User: The target is the plasmid stabilization system protein ParE from Rhizobiaceae: MSVGRSPAIKRRRVAYTTTARADLRAIHRHIAHQDPPAADRFILDVHAKMLHLADLGLTGIDRHEVSPGLRSFAYRDRAVYFRLTDSHLHIIRILHGRQSLSPDDFTESET
The starting nanobody is: QVQLQESGGGLVQAGGSLRLSCAASGNIDRFFYAGWYRQAPGKEREFVAAIIRSGMGKYADSVKGRFTISRDNAKNTVYLQMNSLKPEDTAVYYCASILYGYWGQGTQVTVSS

Modelled complex:
């Protein structure tokens, strides 16, 4: 019998900061002005994508040049910014992909 | 804050059906994006289904075609209709306010072979 390896995948739970939730609601309102079903799909799909990334233990792109510990993942015309702990993927901001960035944009908020 | 109360769990034979309910109270705006997760003994909590206020939903692959999520916004209640149940569906099912991380106490679903 061959001996197999059981790789450990560091699965994480997805959580949203107050600012990330505000970003999602603003994006939803913006899209819903013209296309309410598309706005709903955006929210469902971005959450599902982040769950997938967290389940696979993926860590995105290092963005330490903007703020220490910050990571990002591109989704459509947006970038999802997040930080990682052993147990969680904390979504900090969801911003337009071409938006100018400041460290002040990534201050975590209490829920 | 929003308070979530699950009901409808129980014991059912494989192939059977159950309907779970989740009633929300308090700050119901935070129930805009709601759903169900489940946790079997010794396993991590996993996503089952989600629903947005409009009624549009999304499902885990393992339950597509068997489970249906719905909501009655007048009653601030979300439902999970579970058909063609399998022993693998045995778990505590949790209602969630997904973006806010609020959870109900859970309701046990047990599917016997």
């Amino acid at each position: 019998m061959s001996v197999g390896r059981s790789p450990a995948i560091k699965r994480r739970r997805v959580a949203y900061t107050t600012t990330a939730r505000a970003d999602l609601r603003a994006i939803h309102r913006h899209i819903a002005h013209q296309d309410p079903p598309a706005a709903d799909r955006f929210i469902l799909d971005v959450h599902a994508k982040m769950l997938h990334l967290a389940d696979l233990g993926l860590t995105g792109i290092d963005r330490h040049e903007v703020s220490p510990g910050l990571r990002s993942f591109a989704y459509r015309d947006r970038a999802v910014y997040f930080r990682l702990t052993d147990s969680h993927l904390h979504i900090i901001r969801i911003l337009h992909g071409r938006q100018s960035l400041s460290p002040d944009d990534f201050t975590e908020s209490e829920t | 804050q929003v308070q979530l109360q699950e009901s409808g769990g129980g014991l059912v034979q494989a192939g059977g059906s159950l309907r779970l309910s989740c009633a929300a109270s308090g700050n119901i705006d935070r129930f805009f994006y709601a759903g169900w997760y489940r946790q079997a003994p010794g396993k991590e909590r996993e996503f089952v289904a989600a629903i947005i206020r409009s009624g549009m939903g999304k499902y885990a692959d393992s339950v597509k075609g068997r489970f249906t999520i719905s909501r009655d916004n007048a009653k601030n209640t979300v439902y999970l209709q579970m058909n063609s149940l399998k022993p693998e569906d045995t778990a505590v099912y949790y209602c969630a306010s997904i973006l806010y991380g609020y959870w109900g106490q859970g309701t046990q679903v047990t599917v016997s072979s």
Where do they meet?

Expert: Mainly along ParE's helices, where Leu24, Ile43, Leu44 and Leu51 offer nonpolar surface among charged residues such as Arg21, Arg25, Asp40 and Asp45. All three of the nanobody's CDR loops take part, along with some framework. Every structure and outcome here is computed, and none is measured. Numbering runs sequentially along each chain, without an antibody scheme.

User: What does the replacement M56W do to the nanobody?

Expert: Met56 in CDR2 lies against the target's Pro37, Asp40, Arg41 and Leu44. The predicted effect is strongly negative. The mutant has no reliable placement, perhaps because a rigid indole cannot follow the helix surface as flexible methionine does.

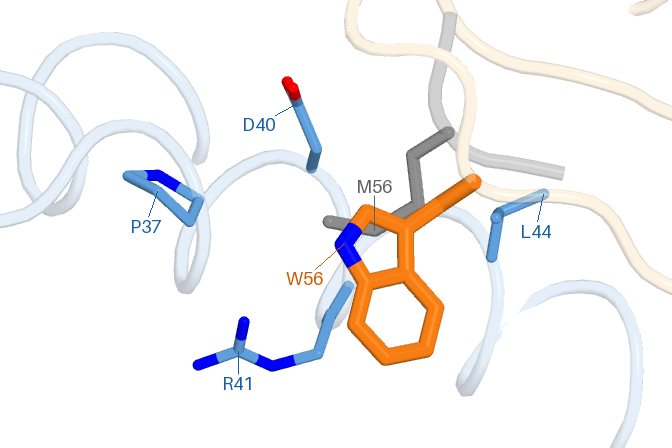
M56W is shown with the old side chain in gray, the new one in orange, and target Pro37, Asp40, Arg41 and Leu44 in blue. The close-ups each come from a single predicted structure, whose polar contacts are dashed; the description keeps to bonds found in a majority of the models.

User: And Y100V?

Expert: Tyr100 in CDR3 rests against the target's Arg21. This mutant ranks far worse, and its pose is uncertain. Valine probably lacks the reach and flat face to lie along an arginine.

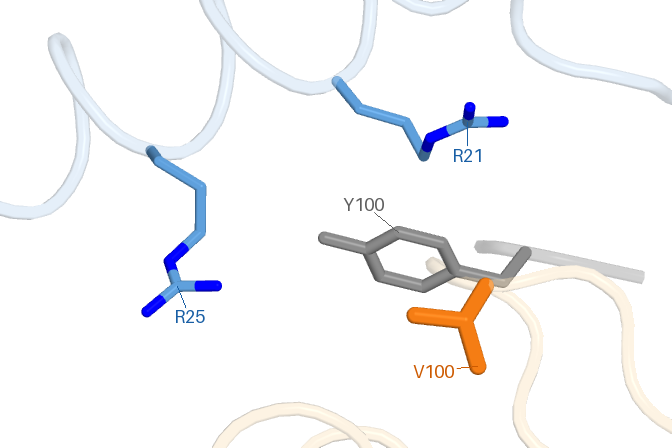
Y100V is overlaid on the earlier pose, beside target Arg21 and Arg25.

User: What about I52M?

Expert: Ile52 in CDR2 touches the target's Asp40 and Ile43. Methionine is predicted to boost binding, so this mutant becomes the working design, the basis for further replacements and comparisons. Met52 keeps those contacts and adds target Leu44, probably through its longer, unbranched chain. Binder Tyr100 also gains a hydrogen bond to target Arg25.

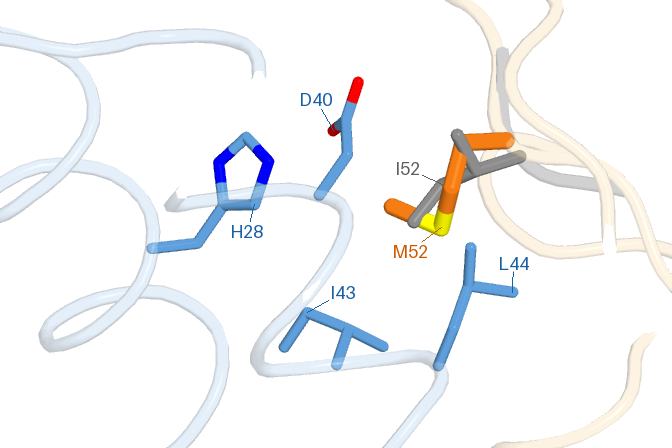
I52M is shown with target His28, Asp40, Ile43 and Leu44.

User: How does L99R fare?

Expert: Leu99 in CDR3 nestles among the target's Tyr16, Arg21 and Leu24. Arginine is predicted to diminish binding sharply. No dependable pose emerges, plausibly because a positive charge enters a partly nonpolar site beside target arginines.

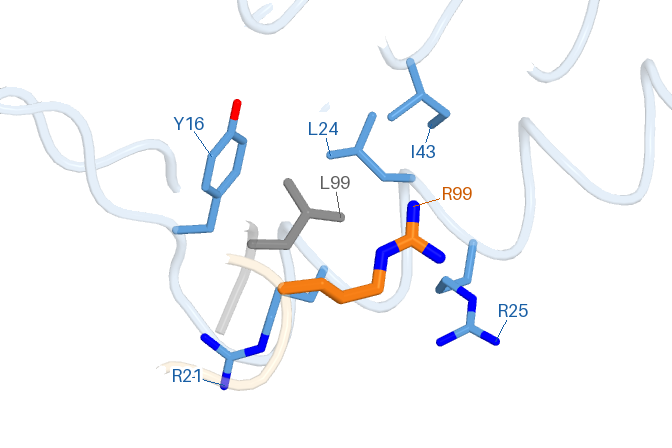
L99R is overlaid on the earlier pose, with target Tyr16, Arg21, Leu24, Arg25 and Ile43.

User: What happens with S54T?

Expert: Ser54 in CDR2 hydrogen-bonds to the target's Asp40. The mutant ranks worse. Threonine keeps the bond and also presses against Asp40, while binder Tyr100 loses its bond to target Arg25. The added methyl may nudge the fit.

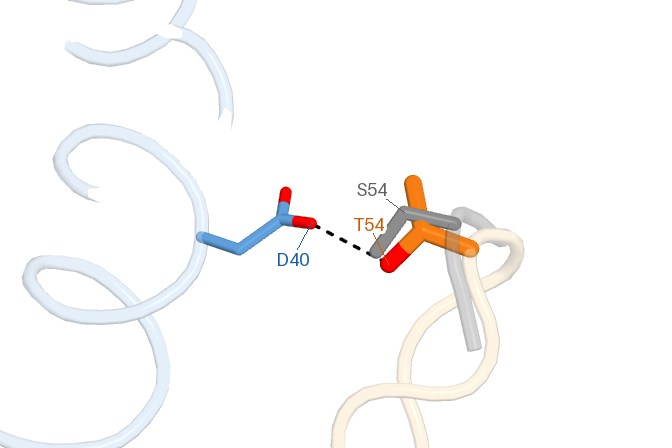
S54T is shown beside target Asp40.

User: And G57D?

Expert: Gly57 in CDR2 only grazes the target's Leu44. The predicted effect is negative. Aspartate makes the same marginal contact, so the contacts leave this unexplained.

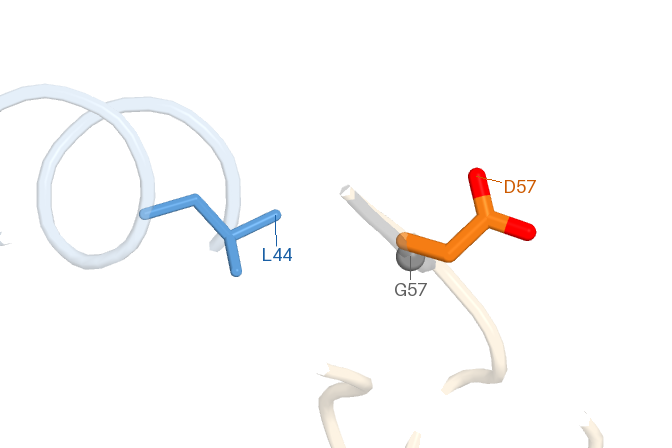
G57D is shown near target Leu44.

User: What does M52K do?

Expert: The working design's Met52 covers target Asp40, Ile43 and Leu44. With lysine it ranks far worse and cannot be placed with confidence. Although Asp40 offers an opposite charge, burying an ammonium group against Ile43 and Leu44 is probably too costly.

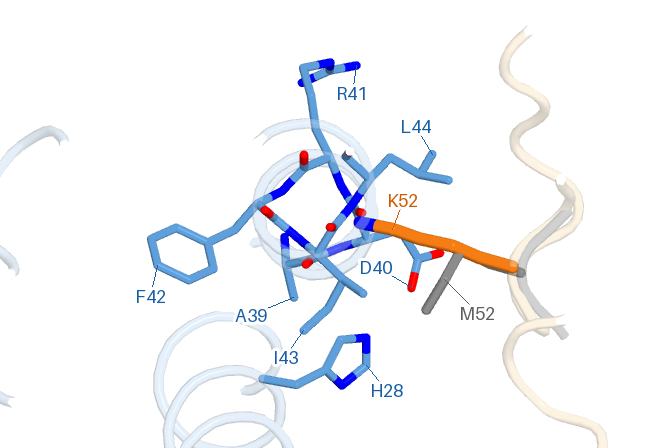
M52K is overlaid on the earlier pose, among target residues including His28, Asp40, Ile43 and Leu44.

User: How about G57N?

Expert: Binder Gly57, again, just brushes target Leu44. Asparagine is predicted to diminish binding. It adds no contact, while binder Lys58 loses touch with target Leu44 and binder Tyr100 loses its bond to target Arg25. Since charged and neutral replacements both rank lower, the loop may depend on glycine's backbone freedom.

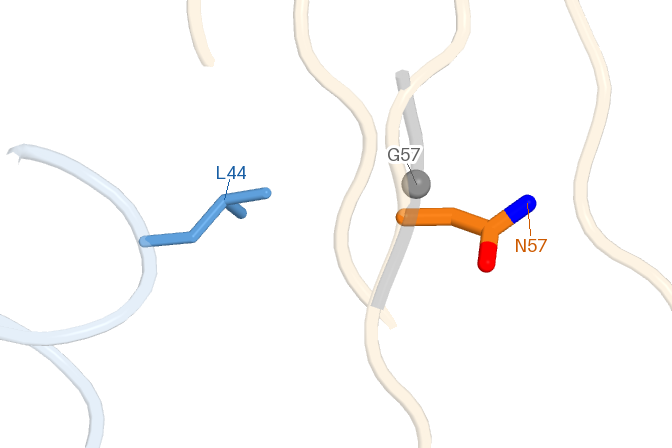
G57N is shown near target Leu44.

User: And L99F?

Expert: Binder Leu99 contacts target Tyr16, Arg21 and Leu24. This mutant ranks worse. Phenylalanine retains those partners and reaches target Ile43 and His47, but the salt bridge from binder Asp29 to target Arg25 disappears. The larger ring may gain its contacts by disturbing the fit elsewhere.

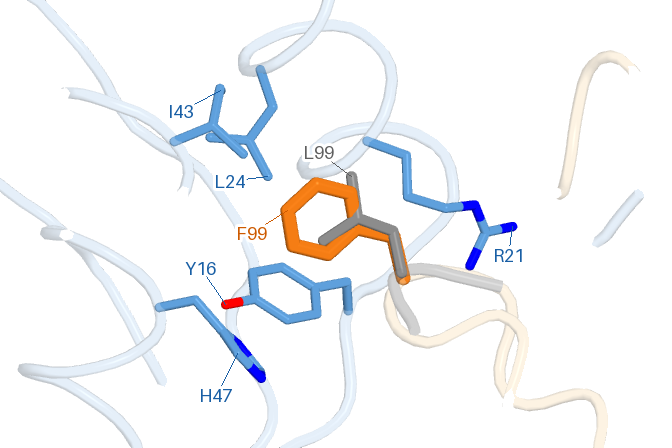
L99F is shown with target Tyr16, Arg21, Leu24, Ile43 and His47.

User: What about L99V?

Expert: This replaces the same leucine, next to target Tyr16, Arg21 and Leu24. The predicted effect is strongly negative. Valine still meets Arg21 and Leu24 but misses Tyr16, suggesting that it is too short to fill the site.

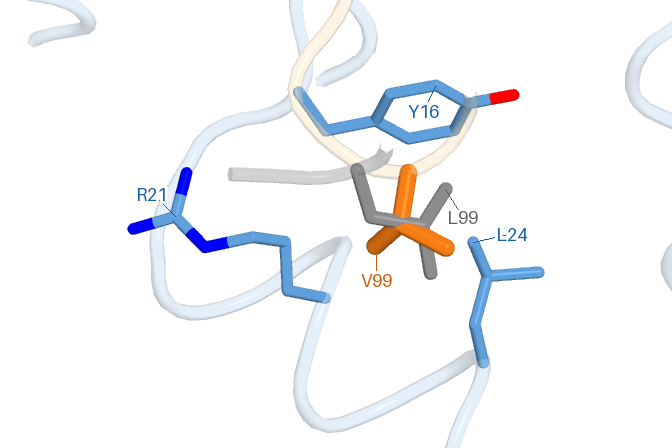
L99V is shown with target Tyr16, Arg21 and Leu24.

User: How does M56Y fare?

Expert: Binder Met56 runs along target Pro37, Asp40, Arg41 and Leu44. Tyrosine is predicted to diminish binding greatly. It loses Pro37 and keeps the others. As with tryptophan, a stiff aromatic ring seems a poor match for this surface.

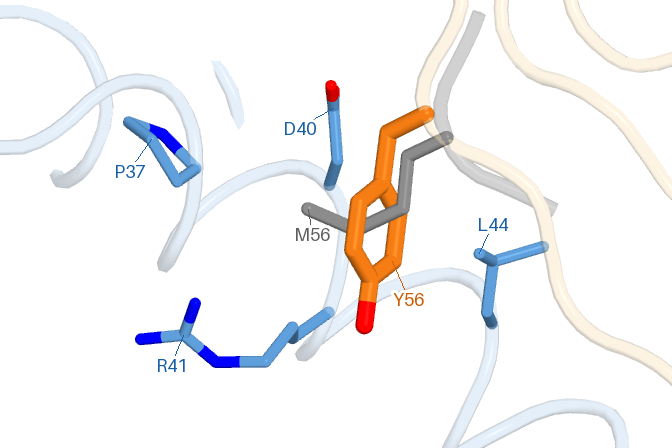
M56Y is shown with target Pro37, Asp40, Arg41 and Leu44.

User: What happens with Y100E?

Expert: In the working design, Tyr100 leans on target Arg21 and hydrogen-bonds to target Arg25. The mutant ranks far worse. Glutamate forms a salt bridge with Arg25 but leaves Arg21. Binder Asp29 loses its own bridge to Arg25, and binder Phe32 shifts from that arginine to target His28. The new charge pair apparently just displaces another, while sacrificing the ring that valine also lacks.

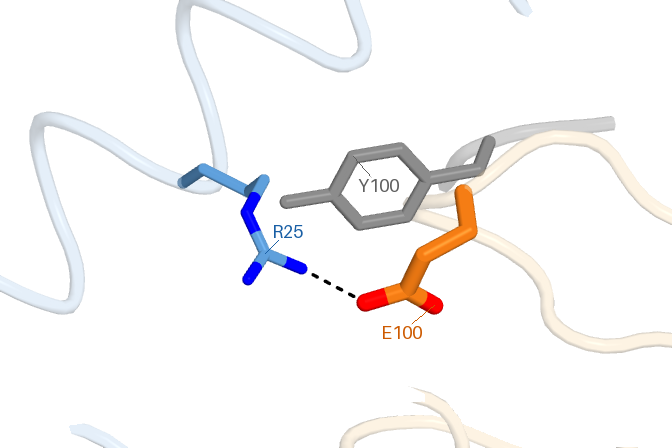
Y100E is shown beside target Arg25, with the earlier binder overlaid on the new pose.

User: And Y33R?

Expert: Tyr33 in CDR1 sits against the target's Ile43, Leu44 and His47. Arginine has a strongly negative predicted effect, leaving no trustworthy pose. This largely nonpolar patch probably offers little to compensate a buried charge.

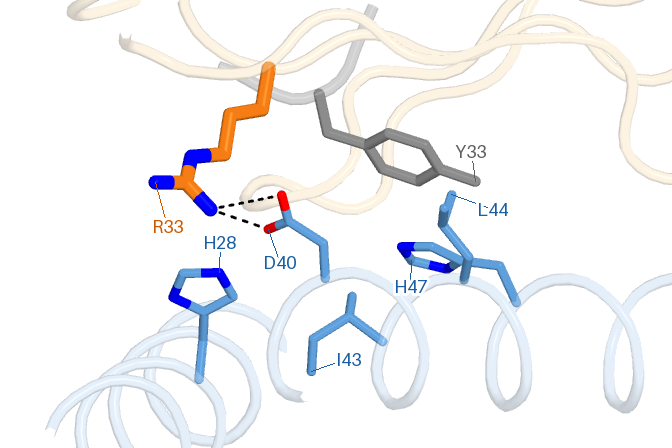
Y33R is overlaid on the earlier pose, with target His28, Asp40, Ile43, Leu44 and His47.

User: What does S54M do?

Expert: It replaces the binder serine that hydrogen-bonds to target Asp40. The mutant ranks worse. Methionine touches target His28, Pro36 and Asp40, and binder residues 54 to 56 make backbone hydrogen bonds to Asp40. However, binder Tyr37 loses its hydrogen bond to target His47, binder Phe47 its contact with target Leu51, and binder Lys58 its salt bridge to target Asp45. The local gains may pull the nanobody away from the other end of the helix.

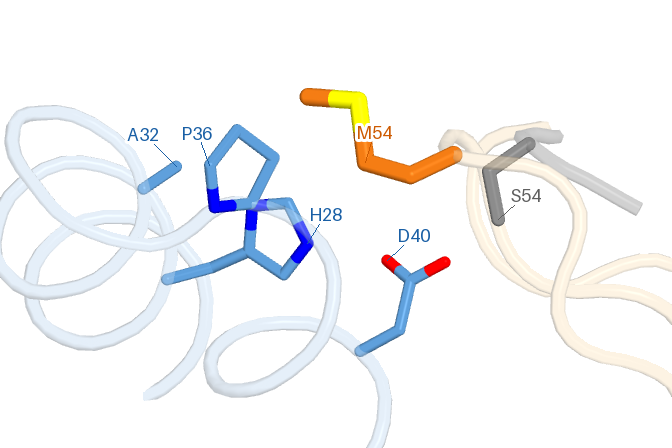
S54M is shown with target His28, Ala32, Pro36 and Asp40.

User: How about F32W?

Expert: Phe32 in CDR1 lies against the target's Arg25. The predicted effect is positive, and the replacement joins the working design. Tryptophan keeps Arg25 and extends to target His28 and Ile43. That broader coverage seems to outweigh two costs: binder Tyr100 loses its bond to Arg25, and binder Lys58 comes near the like-charged target Arg41.

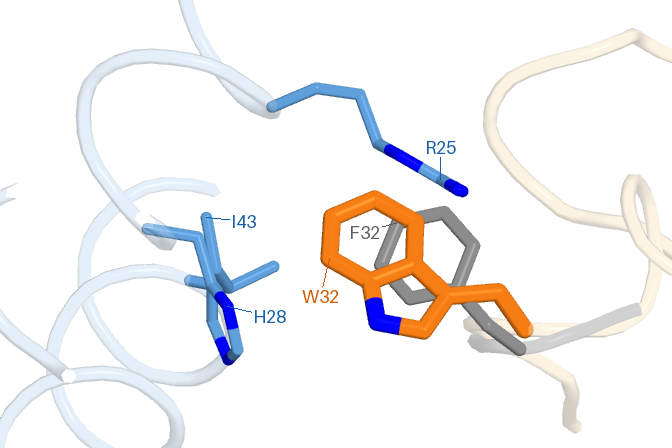
F32W is shown with target Arg25, His28 and Ile43.

User: And Y33L?

Expert: Binder Tyr33 contacts target Ile43, Leu44 and His47. Leucine is predicted to boost binding greatly and is carried forward. It only skims those residues, while binder Asp29 gains a backbone hydrogen bond to target Arg25. The contacts alone hardly explain so large a gain. A smaller side chain may let CDR1 settle, without the charge that arginine brings.

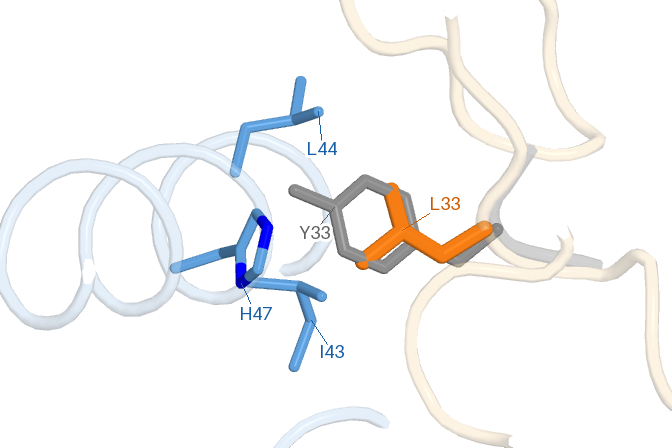
Y33L is shown with target Ile43, Leu44 and His47.

User: What about L99I?

Expert: Binder Leu99 touches target Tyr16, Arg21 and Leu24, with a backbone hydrogen bond to Arg21. The predicted effect is about neutral, so the working design keeps leucine. Isoleucine preserves all of these contacts. At target Arg25, binder Tyr100 regains its hydrogen bond while binder Asp29 loses its backbone one. An aliphatic side chain of this size appears to suit the site, whichever way it branches.

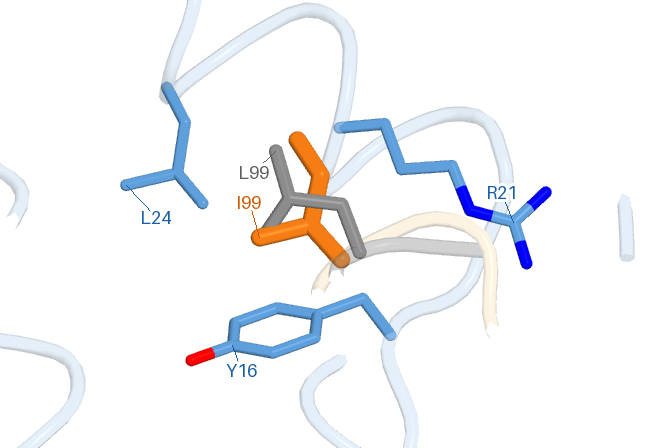
L99I is shown with target Tyr16, Arg21 and Leu24.

User: Which design ranks best overall?

Expert: The F32W/Y33L/I52M mutant, which ranks far better than the start and has a confidently predicted interface. Its sequence is: QVQLQESGGGLVQAGGSLRLSCAASGNIDRFWLAGWYRQAPGKEREFVAAIMRSGMGKYADSVKGRFTISRDNAKNTVYLQMNSLKPEDTAVYYCASILYGYWGQGTQVTVSS

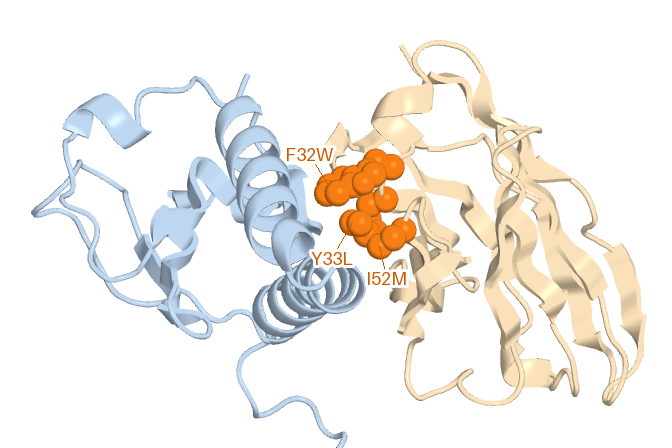
The final complex has the target in pale blue and the binder in pale orange, with the F32W/Y33L/I52M side chains as orange spheres.

User: What does this target want from a binder?

Expert: The predictions favor well-fitted nonpolar side chains against the target helix bearing Ile43 and Leu44: flexible methionines at binder positions 52 and 56, and a modest leucine at 33. Nearby in the binder, they prefer a small Ser54 bonding to target Asp40, and glycine at 57. Around target Arg21 and Arg25, they favor the binder's aromatic Trp32 and Tyr100, with leucine or isoleucine at 99.

The modelled interface also includes salt bridges from binder Asp29 and Lys58 to target Arg25 and Asp45, respectively, and contacts from binder Tyr37, Phe47 and Ile98 around target His47 and Leu51. No replacement tests those binder positions.

On the binder, the predictions disfavor positive charges at 33, 52 and 99, large rings at 56, bigger side chains at 54 and 57, valine or phenylalanine at 99, and giving up the ring at 100. Added contacts alone are a poor guide, since a gain at one position can come with losses across the interface.